Target, an SRPBCC family protein from Mycobacteriales: MGRRSSRPLVPVQSGRREDPATVWRALTEPDIVEQWLVRSVGLRPAEGTTFILEIPSDPPGEVSCEVINAVPAERFTHSYTDLRAPRPARWIVDWRLVPEGKGTRVVMTMSGFDAGDRKQMFARNAVERGYRNTLIPKLADAALALDV
Starting binder, a 65-residue minibinder: MTDAEFLAEMSRKHPSDWTPEELIRLQRIIDSDPLLWASFANLNLSPEDLEELERRLEEALERLR

The SRPBCC fold is best known for enclosing a hydrophobic ligand pocket. The site considered here combines a helical stretch of the target, R118 to L135, with strand residues L53, I55, Y80, D82 and W91 and nearby loops around L37, P56 to P59, and R84 to P86. Greasy patches (F122, A126, I55, L135) lie among charged residues (R118, K119, R129, R84, D58, D82).

The binder's helix 3 crossed the middle of this surface. Its L35 sat among the target's L37, I55 and Y80, and its W37 lay against F122. Helix 4 covered R118, K119 and F122, with the binder's E54 in a salt bridge to R118. Near the end of helix 2, the backbone of D31 hydrogen-bonded to T134.

Every structure here was modeled and every verdict was computed from such a model; nothing was measured in the laboratory. "The template" means the best design so far, from which each variant was made.

### Variant 1: A4E and L43A

Two binder positions changed. A4, on helix 1, rested against the target's S57, and L43, on helix 3, lay against R84. A4E introduced a larger, charged side chain, while L43A cut a large apolar one down to a methyl group.

The pair was predicted to be damaging, and the template stayed as it was. The model did not place either new side chain reliably, so its contacts cannot be read. Losing leucine's bulk beside R84 may have contributed, but the two mutations were not separated.

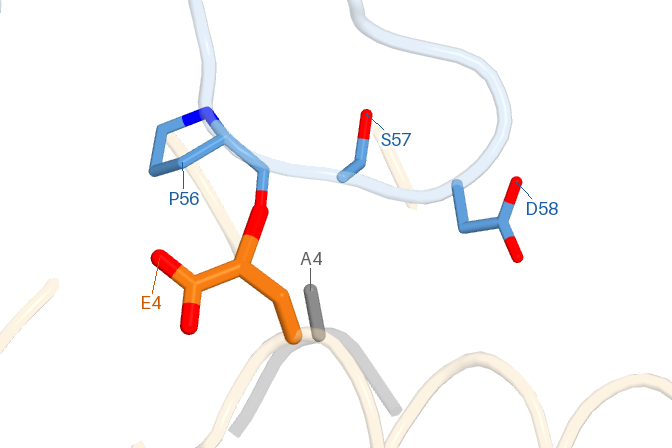
A4E near target residues P56, S57 and D58, with the old side chain in gray, the new one in orange and the target's residues in blue. Here and below, any dashes link polar atoms that lie close in one sampled model; the text counts only contacts that most of the models share.

### Variant 2: F40W, A41S and L43R

All three mutations fell on helix 3. F40 had no steady contact with the target, A41 only grazed K119, and L43 lay against R84.

Together they were predicted to stabilize the complex, and this variant became the template. W40 still made no steady contact and S41 still only grazed K119. R43 hydrogen-bonded to S57 and to the backbone of P59, despite sitting near the like-charged R84. Arginine's long polar side chain probably allowed hydrogen bonds that leucine could not make, though the gain belongs to the trio.

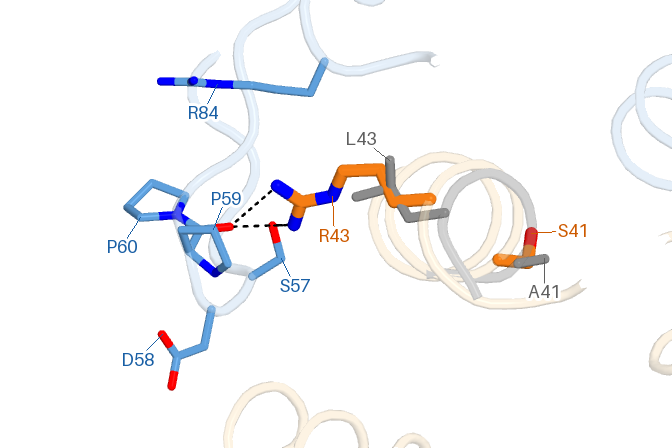
L43R and A41S beside target residues S57, D58, P59, P60 and R84.

### Variant 3: L50V

L50, on helix 4, covered the target's K119 and F122. Valine is also apolar but smaller.

The mutation was predicted to be tolerated, with no real change in either direction, and the template was kept. V50 still touched F122 but met R118 instead of K119, while the binder's L53 came to rest on F122. Keeping an apolar side chain beside F122 may explain why the smaller residue cost so little.

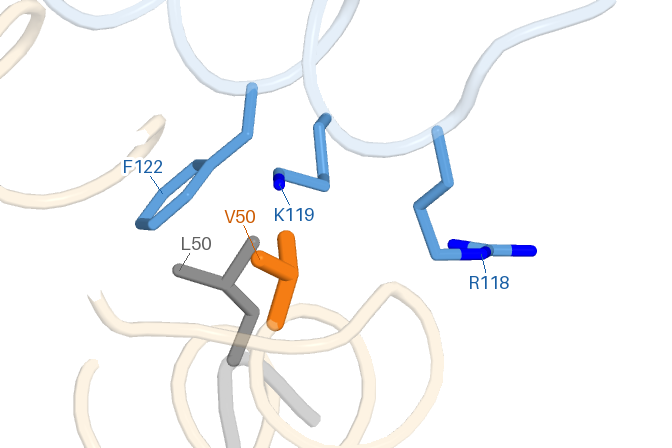
L50V with target residues R118, K119 and F122.

### Variant 4: N42M

N42, on helix 3, touched A85 and hydrogen-bonded to K119 through both its backbone and its side chain. Methionine could keep only the backbone bond.

The change was predicted to be advantageous, and N42M was carried forward. M42 kept its backbone hydrogen bond and laid its side chain against K119, while the binder's P34 lost its contact with Y131. As this was a single mutation, the gain can be assigned to it. Methionine's long apolar chain may cover the carbon-rich part of K119 better than asparagine did.

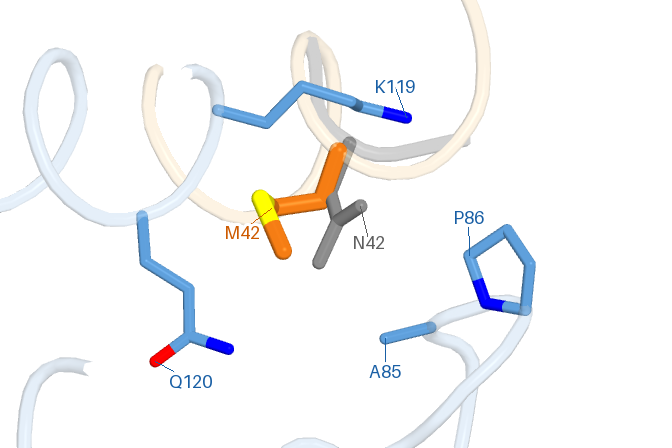
N42M near target residues A85, P86, K119 and Q120.

### Variant 5: I30V, L35I and E51L

I30, on helix 2, grazed A126. L35 filled the space between L37, I55 and Y80. E51, on helix 4, formed a salt bridge with R118 and also touched F122.

This combination was predicted to destabilize the complex, so the template did not change. V30 rested more firmly on A126, and I35 kept all of its predecessor's neighbors. L51 still lay against R118 but could not pair with its charge, which is a plausible reason for the loss. L36 also lost its contact with I55, and the three effects remain unseparated.

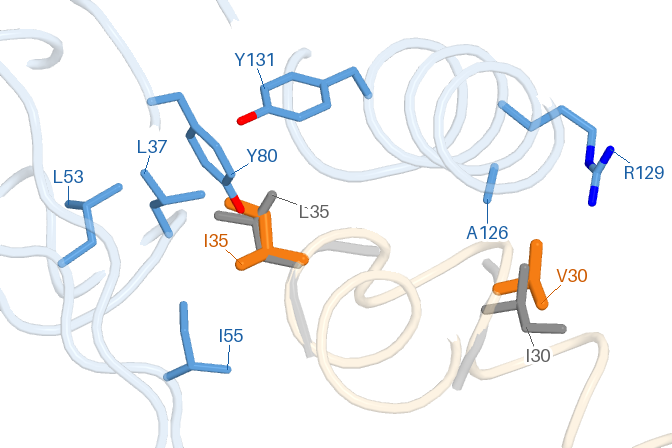
L35I and I30V with target residues L37, L53, I55, Y80, A126, R129 and Y131.

### Variant 6: W37F and L50V

L50V returned, now on a template carrying M42 and joined by W37F. In this template W37 only skimmed A126, while L50 covered K119 and F122.

The pair was predicted to be advantageous and became the new template. F37 settled against both F122 and A126, and V50 touched R118, K119 and F122. I30 gained contacts with A126 and R129, and D31 a hydrogen bond to N133. These came despite the loss of R43's hydrogen bonds and E51's salt bridge. The smaller aromatic ring may simply fit better here. L50V alone had earlier been neutral, which points toward W37F or the pairing without proving either.

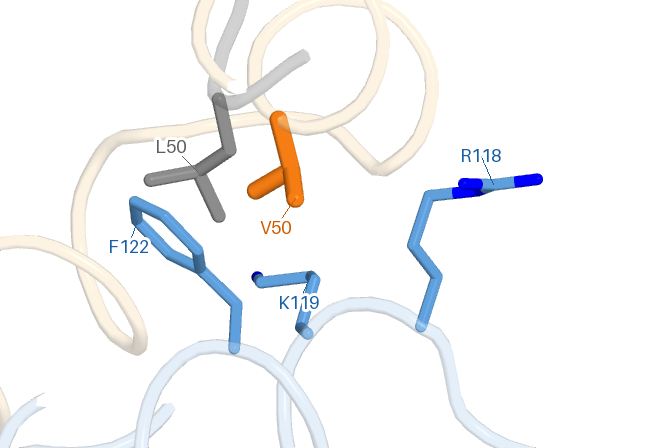
L50V beside target residues R118, K119 and F122.

### Variant 7: S41W, R43D and E54W

S41 touched F122, R43 lay against R84, and E54 held R118 in a salt bridge while also touching F122. Two of the three mutations brought in tryptophan, and the third reversed a charge.

The set was predicted to be damaging, and the template was retained. Many new contacts formed nonetheless. W41 covered K119, F122 and A123 and hydrogen-bonded to K119's backbone, W54 lay over R118 and F122, and D43 paired with R84. However, S39 lost its hydrogen bond to D82. D43 also sat near D82, and repulsion between the two acids may have offset its pairing with R84.

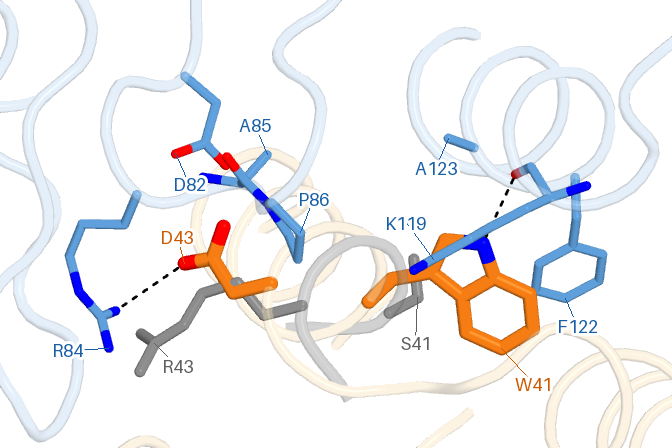
R43D and S41W among target residues D82, R84, A85, P86, K119, F122 and A123.

### Variant 8: E54K

This single mutation replaced E54, which bridged to R118 and touched F122, with a side chain of opposite charge.

It was predicted to be tolerated, leaving the template in place. K54 kept its contact with F122 but lost the salt bridge. S41 moved off F122, and V50 off R118. The salt bridge at this position therefore seems to have contributed little to the predicted binding.

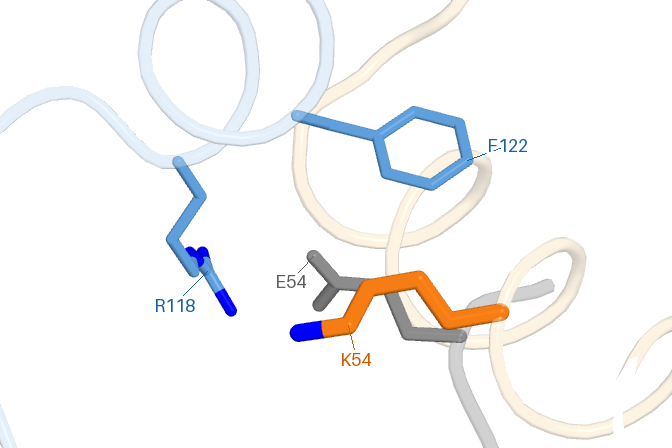
E54K with target residues R118 and F122.

### Variant 9: S32T

S32, at the end of helix 2, brushed T134 and L135. Threonine adds one methyl group and keeps the hydroxyl.

No meaningful change was predicted, and the template stood. T32 brushed the same two residues, as might be expected from so small a substitution.

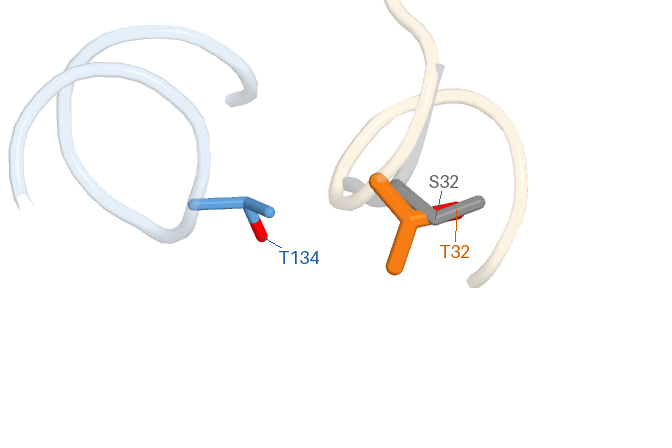
S32T next to target residue T134.

### Variant 10: Q27L, S32T and D33Q

S32T was tried again, this time with two neighbors. Q27, on helix 2, grazed R129, and D33, in the loop that follows, grazed P56.

The trio was predicted to stabilize the complex and was adopted as the template. The contacts do not explain why: L27 had no steady contact with the target, while T32 and Q33 touched only what their predecessors had. Since S32T alone had been neutral, the benefit more likely involves Q27L, D33Q or the combination.

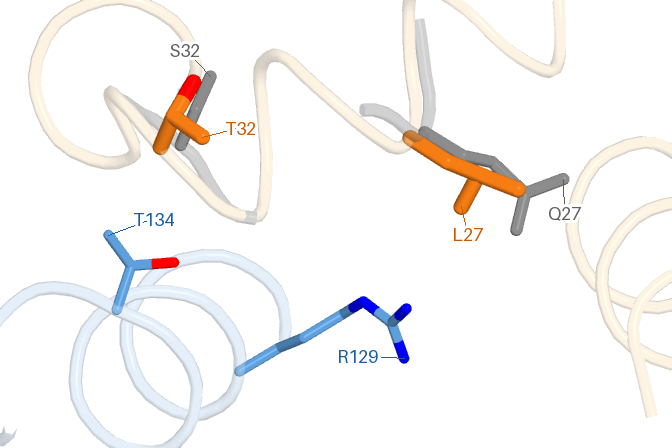
S32T and Q27L near target residues R129 and T134.

### Variant 11: D31K, L36H and R43T

D31 was well connected, with a salt bridge to R129, a hydrogen bond to N133 and a backbone hydrogen bond to T134. L36 lay against I55 and S57, and R43 lightly touched P59, R84 and P86.

This variant was predicted to be damaging and was not carried forward. K31 kept only the backbone hydrogen bond, H36 kept both of its neighbors, and T43 made only light contacts. Placing lysine's positive charge near R129, where an acid had paired with it, is a likely contributor.

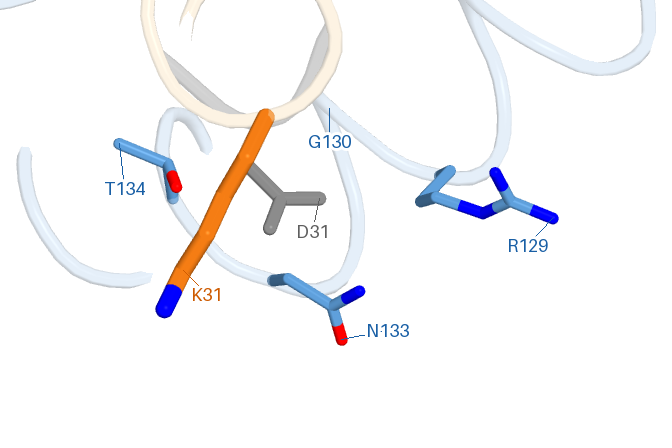
D31K beside target residues R129, G130, N133 and T134.

### Variant 12: R43P, V50M and E51T

R43 made light contacts with P59, R84 and P86. V50 covered R118, K119 and F122, and E51 lay against R118.

The combination was predicted to destabilize the complex, and the template remained. M50 touched the same three residues as V50, P43 still grazed R84 and P86, and T51 barely reached R118. L57 also lost its contact with F122. Threonine is shorter than glutamate and uncharged, so a weaker hold on R118 may be part of the cause.

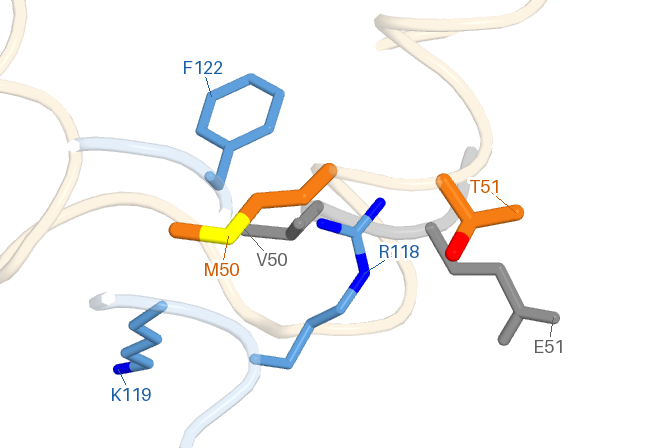
V50M and E51T with target residues R118, K119 and F122.

### Variant 13: V50Y, E51R and E54D

Three helix 4 positions facing R118, K119 and F122 changed together. V50 touched all three residues, E51 lay against R118, and E54 against F122.

The set was predicted to be severely damaging, and the template was unchanged. Y50 and D54 kept their predecessors' neighbors, so contacts alone do not account for the size of the loss. R51 faced the like-charged R118, and that repulsion is a reasonable partial explanation.

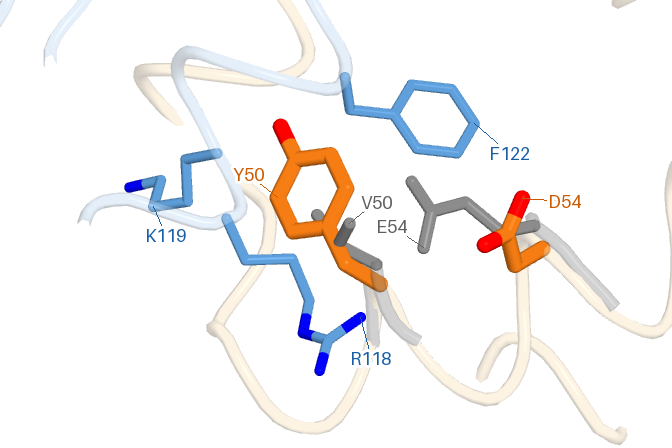
V50Y and E54D near target residues R118, K119 and F122.

### Variant 14: L45Y and V50Q

L45, in the loop before helix 4, hydrogen-bonded to K119 through its backbone. V50 again covered R118, K119 and F122.

Together the mutations were predicted to be damaging, so neither was kept. Y45 preserved the backbone hydrogen bond. Q50 stayed on R118 and K119 but lost F122, perhaps because a polar side chain suits that aromatic neighbor less well than valine.

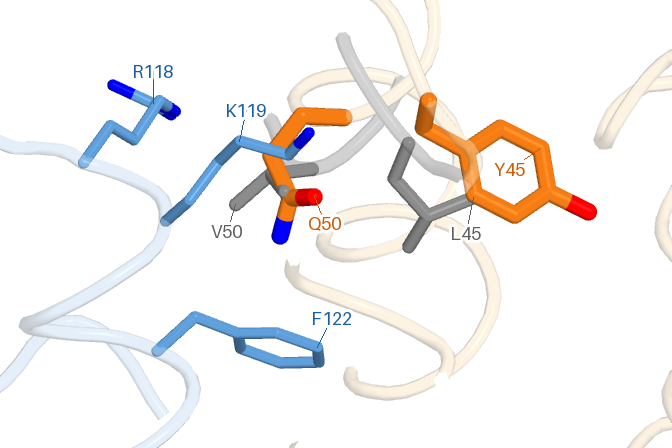
V50Q and L45Y beside target residues R118, K119 and F122.

### Variant 15: R12A

R12, on helix 1, had no steady contact with the target, and alanine removed most of its side chain.

The mutation was predicted to be tolerated, and the template was kept. A12 made no steady contact either. This fits a position away from the interface, where losing a charge matters little to binding.

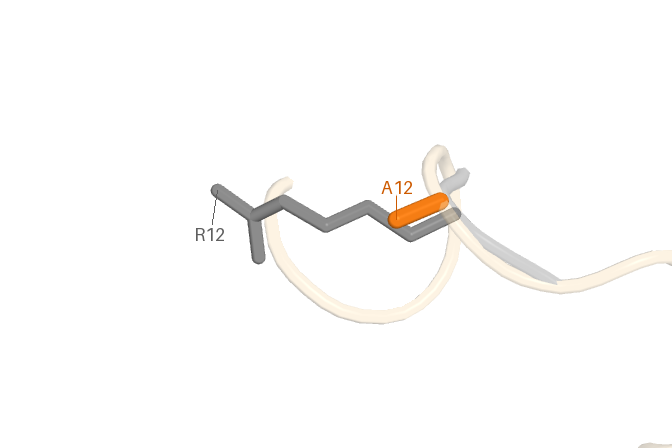
R12A, with no target residue close enough to be drawn.

### Variant 16: P34E and A38V

P34, at the start of helix 3, lay against G130 and L135. A38, one turn further on, grazed A123 and V127.

The pair was predicted to be severely damaging, and the template was unaffected. The modeled placement was too uncertain for new contacts to be read. Putting a charged side chain where an apolar one had met L135 is a plausible cause, but A38V may also have contributed.

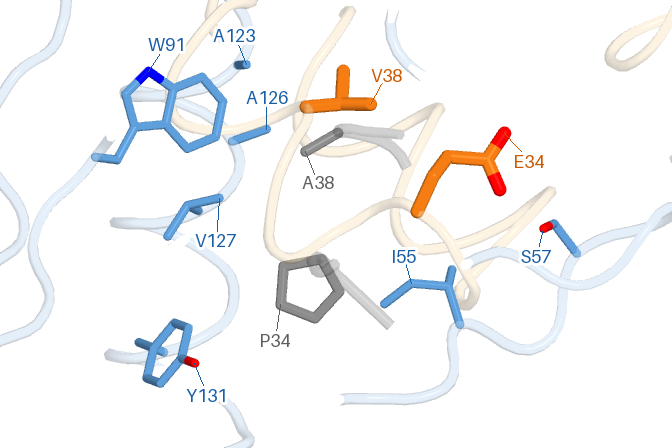
P34E and A38V, laid onto the earlier design's pose, near target residues I55, S57, W91, A123, A126, V127 and Y131.

### Variant 17: E54G

E54 touched F122, and glycine removed its side chain altogether.

The result was predicted to be neutral, and the template stayed. G54 only skimmed F122, and L57 lost its contact there, while E48 and E51 both formed salt bridges with R118. Those neighboring acids may have compensated for the missing side chain.

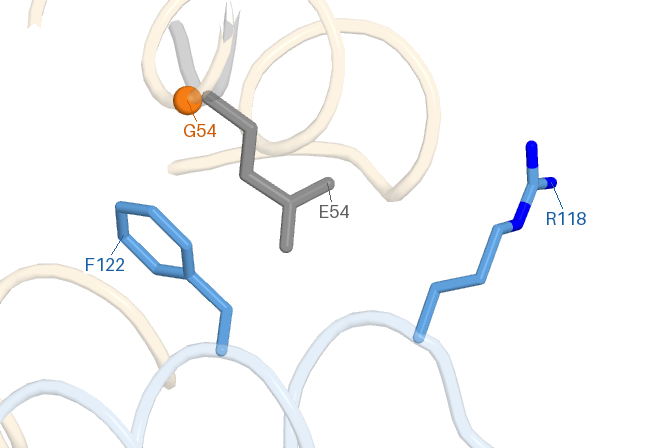
E54G with target residues R118 and F122.

### The final design

The best design overall was variant 10, predicted to be far better than the starting binder.

Final binder: MTDAEFLAEMSRKHPSDWTPEELIRLLRIIDTQPLLFASWSMRNLSPEDVEELERRLEEALERLR

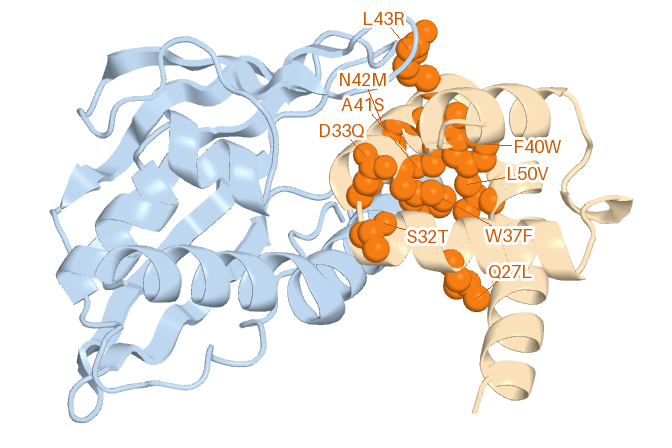
The whole final complex, with the target in pale blue, the binder in pale orange and the side chains that differ from the start as orange spheres.

### What this target wants from a binder

The predictions favor an apolar core on helix 3. L35 fills the space between L37, I55 and Y80, while P34 meets G130 and L135. At position 37, phenylalanine suits F122 and A126, although it arrived together with L50V. Methionine at 42 has the clearest support, having improved the prediction on its own.

Around this core, charge should complement the target. D31 pairs with R129, and E51 lies against R118; replacing either accompanied a loss each time, always alongside other mutations. Arginine at 43 entered with a gain, and aspartate, threonine and proline there all appeared in losing sets, so it is worth keeping, with some doubt.

At position 50, a modest apolar side chain is favored over F122. Leucine and valine both served, while methionine, tyrosine and glutamine appeared only in losing combinations. Positions 12, 32 and 54 are more forgiving, since single mutations there changed little.

The main things to avoid are positive charge facing R118 or R129, an acid near D82, and charge in place of P34. Extra contacts are not enough by themselves: the tryptophan-rich variant gained several and was still predicted to be worse.